Our starting design was a nanobody that sat against strands and loops of its target, a bacterial FMN-binding protein with a flavin reductase domain.

The target sequence: MLKVIKPEAILDNPFKLIGKDQMLITACTKKISDDGNIITGRPNTMTANWGGLGVLWNKNVATVYIRPSRYTKEIIDETDTFSLSFLPERYKTALDYCGCHSGRNEDKFRATKLDVEYMNGTPWIKQARLVLFCQKLYSQELDSFKFVEEKVCNQFYRKNDFHTIYIGEITKVLAESRDLK

The starting nanobody: EVQLLESGGGEVQPGGSLRLSCAASGFTLSNYFVSWYRQAPGKQREWVSIILTDGQTGYAESVKGRFTISRDNAKNTLYLQMSSLRAEDTAVYYCARLVETFSPTITAKDMAYWGQGTLVTVKP

Computed backbone of the complex, before any changes:
């Protein structure tokens, strides 16, 4: 059972949470119909193990990095919100799948049997134990001329496929109760 | 406590202009989808305009080109600039905020916080 908590109540170590357990970045576009309804486009997700949790501009923020080749980047660039879903360890195969496949030509949710839920038009993964809902504040492609340590650029960006940094305000957190039996 | 307070209504001649304001408190306006609705005497409440968190806007066909929705995040205030007003625009105007919903489609049923309304009268 997921419950709303404040971001300050997150107890997970972010190095393990993001770097080892990994997360699913999930987003969809939104359109306003002629009747004033808001209709979501097809959602997509990708696995990420680089990111951050912190404070910037007096807001609790999450930082994510997305390469230009990922289908999810096209979606995130055209919308206002995204979610970060952290799944229990038993879903590792699904995370591996979402990290190695593109949603451009395939329905990853069908392939992995992950279920999409929504929060005010933001898609998230039902199987998650922790979900961060993020409203985009800032994005910037990494600048090749700003690498102080050239070895990092040479190791990770030989194809000039620099990640874009996205900073989002964490506006809601859903977390599994640790007291559930 | 979530509160919405409309103001700026009044009497105008056909072709005139008004700006409605909706002061929001108890929440950050820019984190929610917020809307204007109106209700003419004896009619059902109808959607007028919406602004999304990214600034995307939508308008009912009957007001397109005449009404402009906007917000001032520093004042936590929503606006509706109305121009070229017609007799059929006579109504009580309400601002409304989304209640949290899990549906992939968001409709008027998901607007649970409403102001008290401000009356706009366009003389025949």
């Amino acid at each position: 059972m997921l419950k709303v908590i404040k971001p300050e109540a997150i107890l997970d170590n972010p190095f393990k949470l993001i770097g080892k357990d990994q997360m699913l970045i999930t987003a969809c576009t939104k359109k306003i119909s002629d009747d004033g309804n808001i209709i979501t486009g097809r959602p997509n997700t990708m696995t990420a193990n680089w990111g951050g949790l912190g404070v910037l501009w007096n807001k609790n923020v999450a930082t994510v990095y997305i390469r230009p080749s990922r289908y999810t980047k096209e979606i995130i660039d055209e919308t206002d919100t995204f979610s970060l879903s952290f799944l229990p360890e038993r879903y590792k195969t699904a995370l591996d799948y979402c990290g190695c496949h593109s949603g451009r030509n395939e329905d990853k949710f069908r392939a992995t049997k992950l279920d999409v839920e929504y929060m005010n038009g933001t898609p998230w993964i039902k199987q998650a134990r922790l979900v961060l809902f993020c409203q985009k504040l800032y994005s910037q492609e990494l600048d090749s001329f700003k690498f102080v340590e050239e070895k990092v650029c040479n190791q990770f960006y030989r194809k000039n496929d620099f990640h874009t940094i996205y900073i989002g305000e964490i506006t809601k957190v859903l977390a599994e109760s640790r007291d559930l039996k | 406590e979530v509160q919405l307070l409309e103001s700026g209504g009044g009497e105008v001649q056909p072709g005139g202009s008004l700006r409605l304001s909706c002061a929001a408190s108890g929440f950050t306006l820019s984190n929610y989808f917020v809307s204007w609705y109106r209700q003419a005497p004896g009619k059902q409440r109808e959607w007028v305009s919406i602004i999304l968190t990214d600034g995307q806007t939508g308008y009912a066909e009957s007001v397109k080109g005449r009404f402009t929705i906007s917000r001032d995040n520093a004042k936590n205030t929503l606006y509706l600039q109305m121009s070229s007003l017609r007799a059929e625009d006579t109504a009580v105007y309400y601002c409304a905020r989304l209640v949290e919903t899990f549906s992939p489609t968001i409709t008027a049923k998901d607007m649970a916080y409403w102001g008290q309304g401000t009356l706009v009268t366009v003389k025949p």

Residues are numbered sequentially along each chain, not by an antibody scheme. The binder's Phe33 in CDR1, Trp47 in the framework, and Ile50 and Leu52 in CDR2 gathered around target Ile32 and Ile38. CDR3 made backbone hydrogen bonds with target Ile38, Thr40 and Asn120. Every structure and outcome here came from computation, and none was measured.

We begin with p.Phe102Glu in CDR3, where the phenylalanine rested on target Met119. The glutamate form was predicted to perform on a par with the parent sequence, meaning the best design so far, and was not kept. It traded that packing for a like charge near target Glu117, suggesting that the ring contributed little.

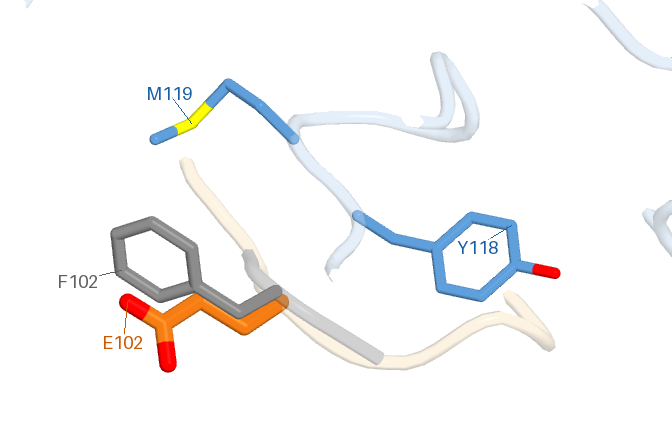
The p.Phe102Glu site is shown with the old side chain in gray, the new one in orange, and target Tyr118 and Met119 in blue. Only one of the repeated predictions is pictured each time, with dashes for its possible hydrogen bonds; the description keeps to bonds found in a majority of the models.

In CDR2, p.Gly58Met replaced a glycine that grazed target Ile32. The modelled complex was far looser than with the parent sequence. Methionine packed on that isoleucine, but binder Leu52 lost target Ile38 and binder Gln56 lost target Ile32. The added bulk probably displaced its neighbours.

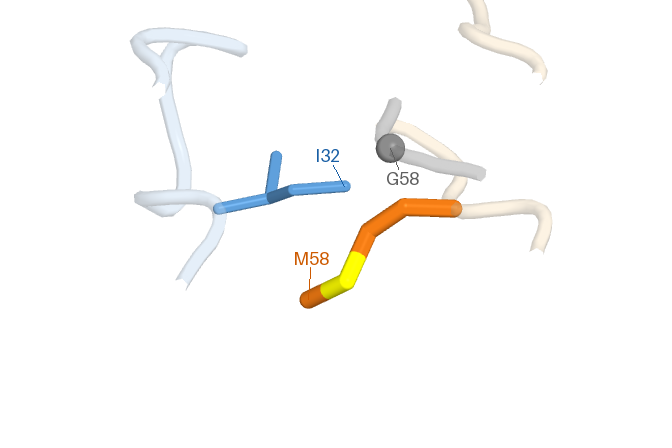
Here p.Gly58Met appears beside target Ile32.

The CDR1 mutation p.Asn31Arg changed an asparagine in faint contact with target Gln135, Glu169 and Thr171. The bottom line was improved predicted binding, and this became the parent sequence. Arginine formed a salt bridge with target Glu169 and lay against target Thr171, so its reach and positive charge seem to have suited this strand.

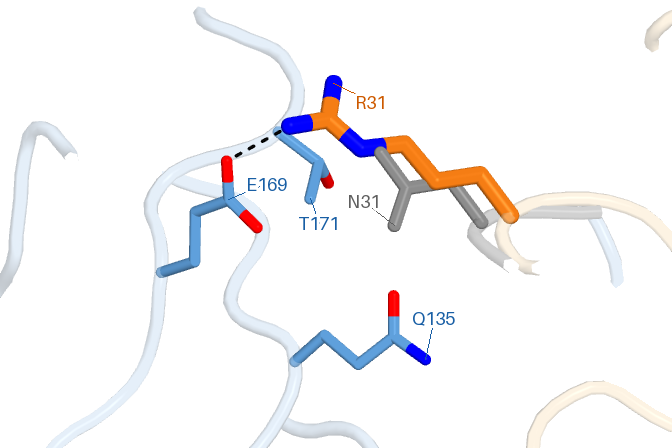
Target Gln135, Glu169 and Thr171 are drawn around p.Asn31Arg.

Next, p.Asp54Gln altered a CDR2 aspartate that touched target Asp80 and hydrogen-bonded to it through the backbone, despite their shared charge. With this mutation, the complex was expected to be less stable. Glutamine still packed there and bonded to the backbone of target Asp80, while binder Gln56 exchanged a hydrogen bond to the backbone of target Lys30 for packing on Ile32. That rearrangement may have outweighed any relief of repulsion.

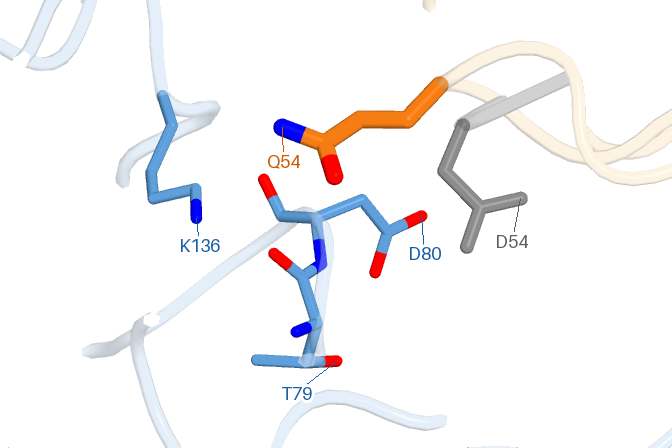
This view shows p.Asp54Gln with target Thr79, Asp80 and Lys136.

Back in CDR1, p.Phe33Asn removed a ring lying against target Lys30 and Ile38. It made the nanobody a looser predicted binder than the parent sequence. Asparagine retained only the isoleucine contact, and binder Glu100 replaced Leu98 against target Asn120. The small polar side chain probably filled this space poorly.

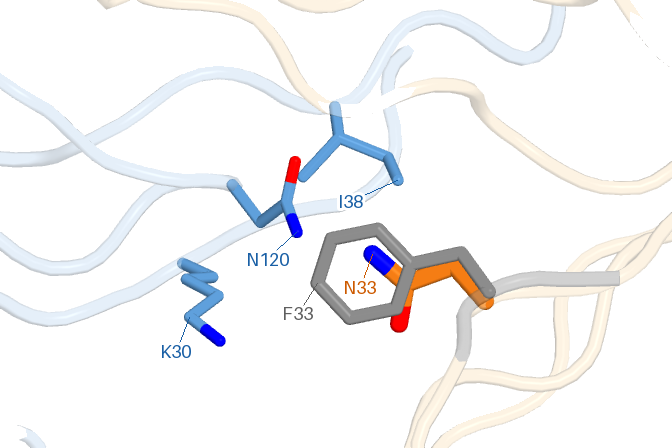
Target Lys30, Ile38 and Asn120 accompany p.Phe33Asn.

One design combined p.Phe33Tyr, p.Leu52Asp and p.Ser103Ile. The phenylalanine had contacted target Lys30 and Ile38, the leucine had covered target Ile32 and Ile38, and the CDR3 serine had brushed target Tyr118. Against the target, this form was predicted to perform far worse than the parent sequence. It could not be placed reliably, leaving no new contacts to interpret. A charge facing the isoleucines was a plausible cause, though no mutation was isolated.

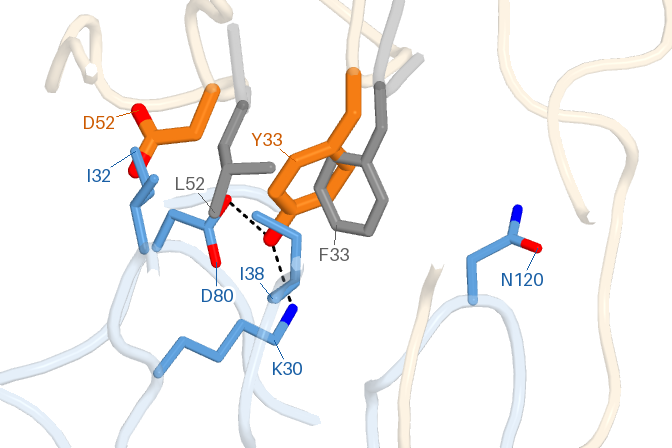
Both p.Phe33Tyr and p.Leu52Asp appear with target Lys30, Ile32, Ile38, Asp80 and Asn120.

Another design combined p.Phe33Tyr, p.Thr105Val and p.Met111Phe. The phenylalanine again started on target Lys30 and Ile38. In CDR3, the threonine skimmed target Asn37, Ile38 and Ile39, and the methionine had no lasting contact. The computed complex was tighter, and all three mutations entered the parent sequence. Tyrosine hydrogen-bonded to target Lys30 and Asp80 and packed on Ile38 and Asp80, while the other two sites stayed peripheral. Binder Trp47 and Thr53 gained packing, although binder Asp54 and Gln56 lost hydrogen bonds. The new hydroxyl offered a possible explanation, but the gain belonged to the combination.

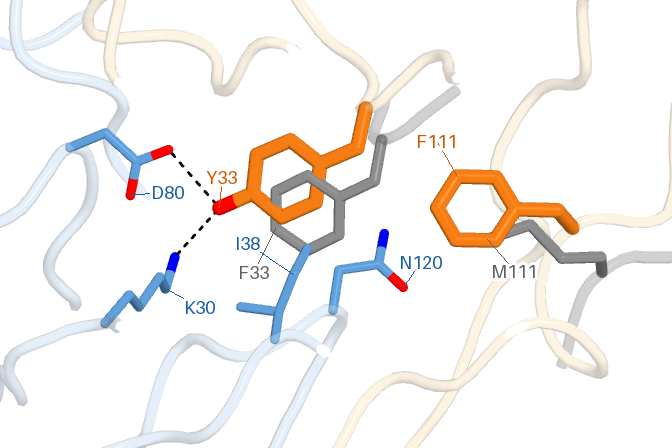
Here p.Phe33Tyr and p.Met111Phe are shown with target Lys30, Ile38, Asp80 and Asn120.

Within CDR3, p.Val99Gly removed a side chain from a residue that scarcely reached target Asn120. The prediction came down to improved binding, and glycine joined the parent sequence. Its backbone now hydrogen-bonded to target Asn120, although binder Glu100 came off target Met119. Glycine's flexibility may have let the loop settle into that bond.

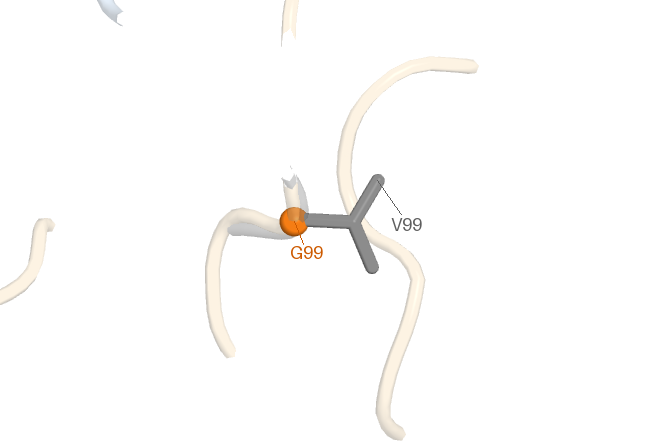
The p.Val99Gly site appears alone, with no target residue near enough to draw.

Then came p.Leu98Ala, p.Pro104Glu and p.Lys109Asn together, all in CDR3. The leucine had leaned on target Asn120, the proline had packed on target Tyr118 and made backbone bonds to Thr40, and the lysine had no regular partner. Given these mutations, the modelled complex was less stable. Alanine lost the leucine's contact, glutamate preserved the proline's, and asparagine stayed unengaged. Binder Tyr33 also lost target Asp80, and binder Trp47 lost target Asp34. Reduced packing or a more mobile loop could have shifted the interface, but the causes could not be separated.

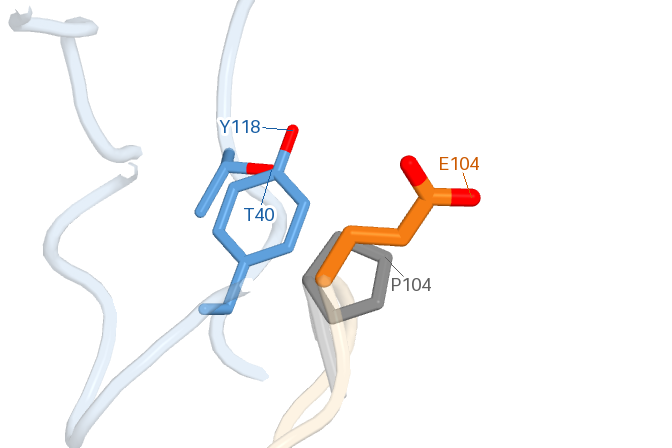
Target Thr40 and Tyr118 are drawn beside p.Pro104Glu.

With p.Thr57Trp, we returned to CDR2 and a threonine that just brushed target Ile32. The mutation left the binder neither tighter nor looser in prediction, and the parent sequence stood. Tryptophan made equally little contact, so its extra surface apparently went unused.

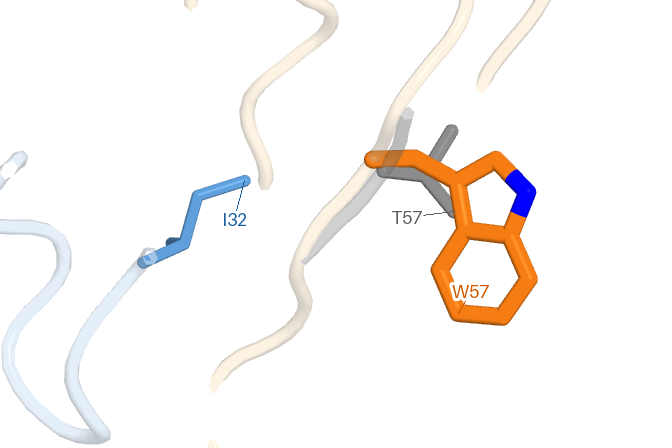
This close-up shows p.Thr57Trp and target Ile32.

In CDR1, p.Ser30Gln replaced a serine whose backbone hydrogen-bonded to target Gln135. This form was computed to perform about as well as the parent sequence and was not carried forward. Glutamine only grazed that target residue, suggesting that the bond was dispensable.

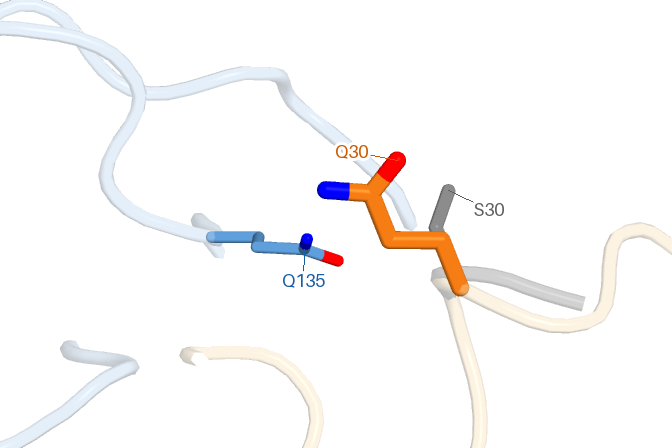
Target Gln135 is shown next to p.Ser30Gln.

The mutation p.Thr57Met revisited the threonine at the edge of target Ile32. The predicted complex was essentially no different from that of the parent sequence, which stayed in place. Like tryptophan, methionine hardly engaged the isoleucine, consistent with a tolerant position at the rim.

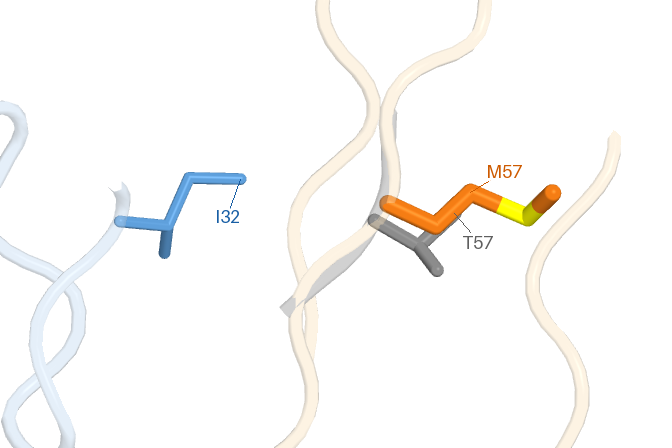
Here p.Thr57Met is drawn with target Ile32.

Nearby, p.Leu52Asn changed the leucine that rested on target Ile32 and Ile38. The upshot was poorer predicted binding. Asparagine left both isoleucines and only lightly met target Asp80. This patch apparently needed a hydrophobic partner, which also fitted the earlier combination containing aspartate here.

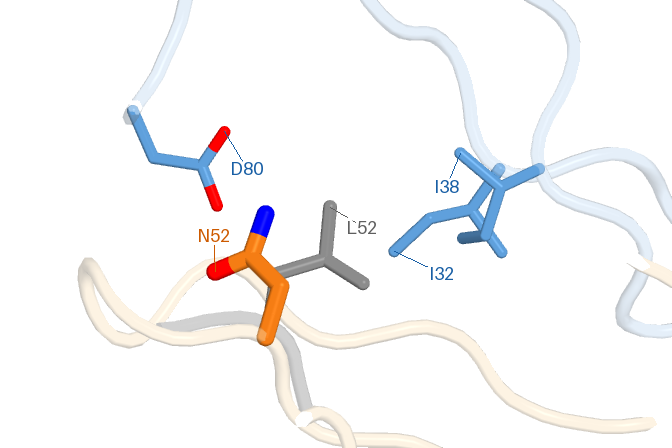
Target Ile32, Ile38 and Asp80 appear around p.Leu52Asn.

Also in CDR2, p.Gln56Asn shortened a glutamine that by now made only glancing contact with target Lys30 and Glu78. With this change, the complex was expected to be about as stable as before, and the parent sequence was retained. Asparagine skimmed target Ile32 instead, so probably neither amide supplied much grip.

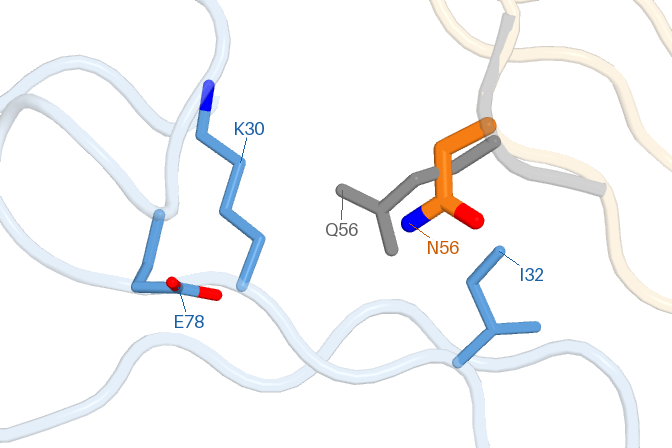
This view places p.Gln56Asn with target Lys30, Ile32 and Glu78.

A further design joined p.Tyr33Phe, p.Thr53Val and p.Asp54Asn. The tyrosine had hydrogen-bonded to target Lys30 and Asp80, the threonine had bonded to target Asp80 and packed on Gln135, and the aspartate had lain against target Asp80. Together, the mutations made a looser predicted binder than the parent sequence. Phenylalanine packed on target Lys30 and Ile38, valine on Gln135 and asparagine on Asp80, but those hydrogen bonds were gone, as was binder Trp47's contact with target Asp34. Losing the polar network probably mattered, though no single mutation could be blamed.

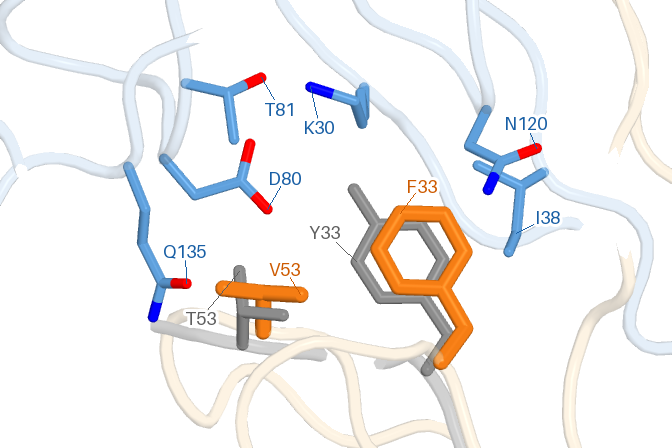
Both p.Tyr33Phe and p.Thr53Val are shown with target Lys30, Ile38, Asp80, Thr81, Asn120 and Gln135.

The best design overall carried p.Asn31Arg, p.Phe33Tyr, p.Val99Gly, p.Thr105Val and p.Met111Phe. It was predicted to bind far better than the start, and its interface was modelled with confidence.

Its sequence: EVQLLESGGGEVQPGGSLRLSCAASGFTLSRYYVSWYRQAPGKQREWVSIILTDGQTGYAESVKGRFTISRDNAKNTLYLQMSSLRAEDTAVYYCARLGETFSPVITAKDFAYWGQGTLVTVKP

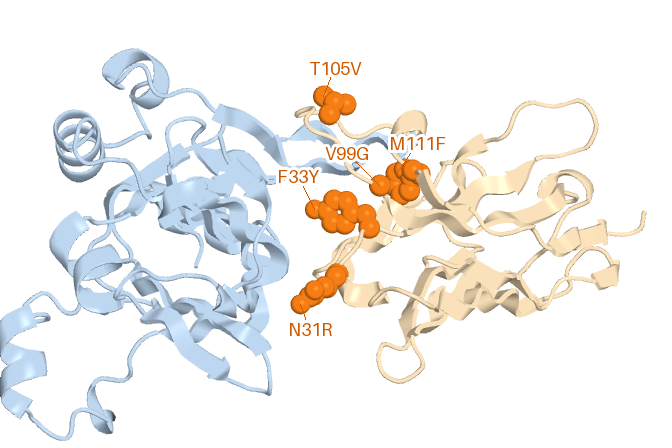
The whole complex is shown with the target in pale blue, the binder in pale orange, and side chains that differ from the start as orange spheres.

So what did this target want from a binder? The predictions favored hydrophobic cover for target Ile32 and Ile38, supplied by binder Leu52 alongside the unvaried Trp47 and Ile50. They favored a long, positive side chain at binder position 31, facing target Glu169. At binder position 33 they preferred a ring, with the best designs using Tyr33 and Thr53 to hydrogen-bond to target Asp80. In CDR3, they favored Gly99 and keeping Leu98 and Pro104, in a loop whose backbone bonded to target Ile38, Thr40 and Asn120.

Binder positions 30, 56, 57 and 102 tolerated the replacements tried without benefiting. The predictions argued against bulk at binder position 58, small polar residues at 33 or 52, and glutamine at 54, even though it removed an apparent charge clash.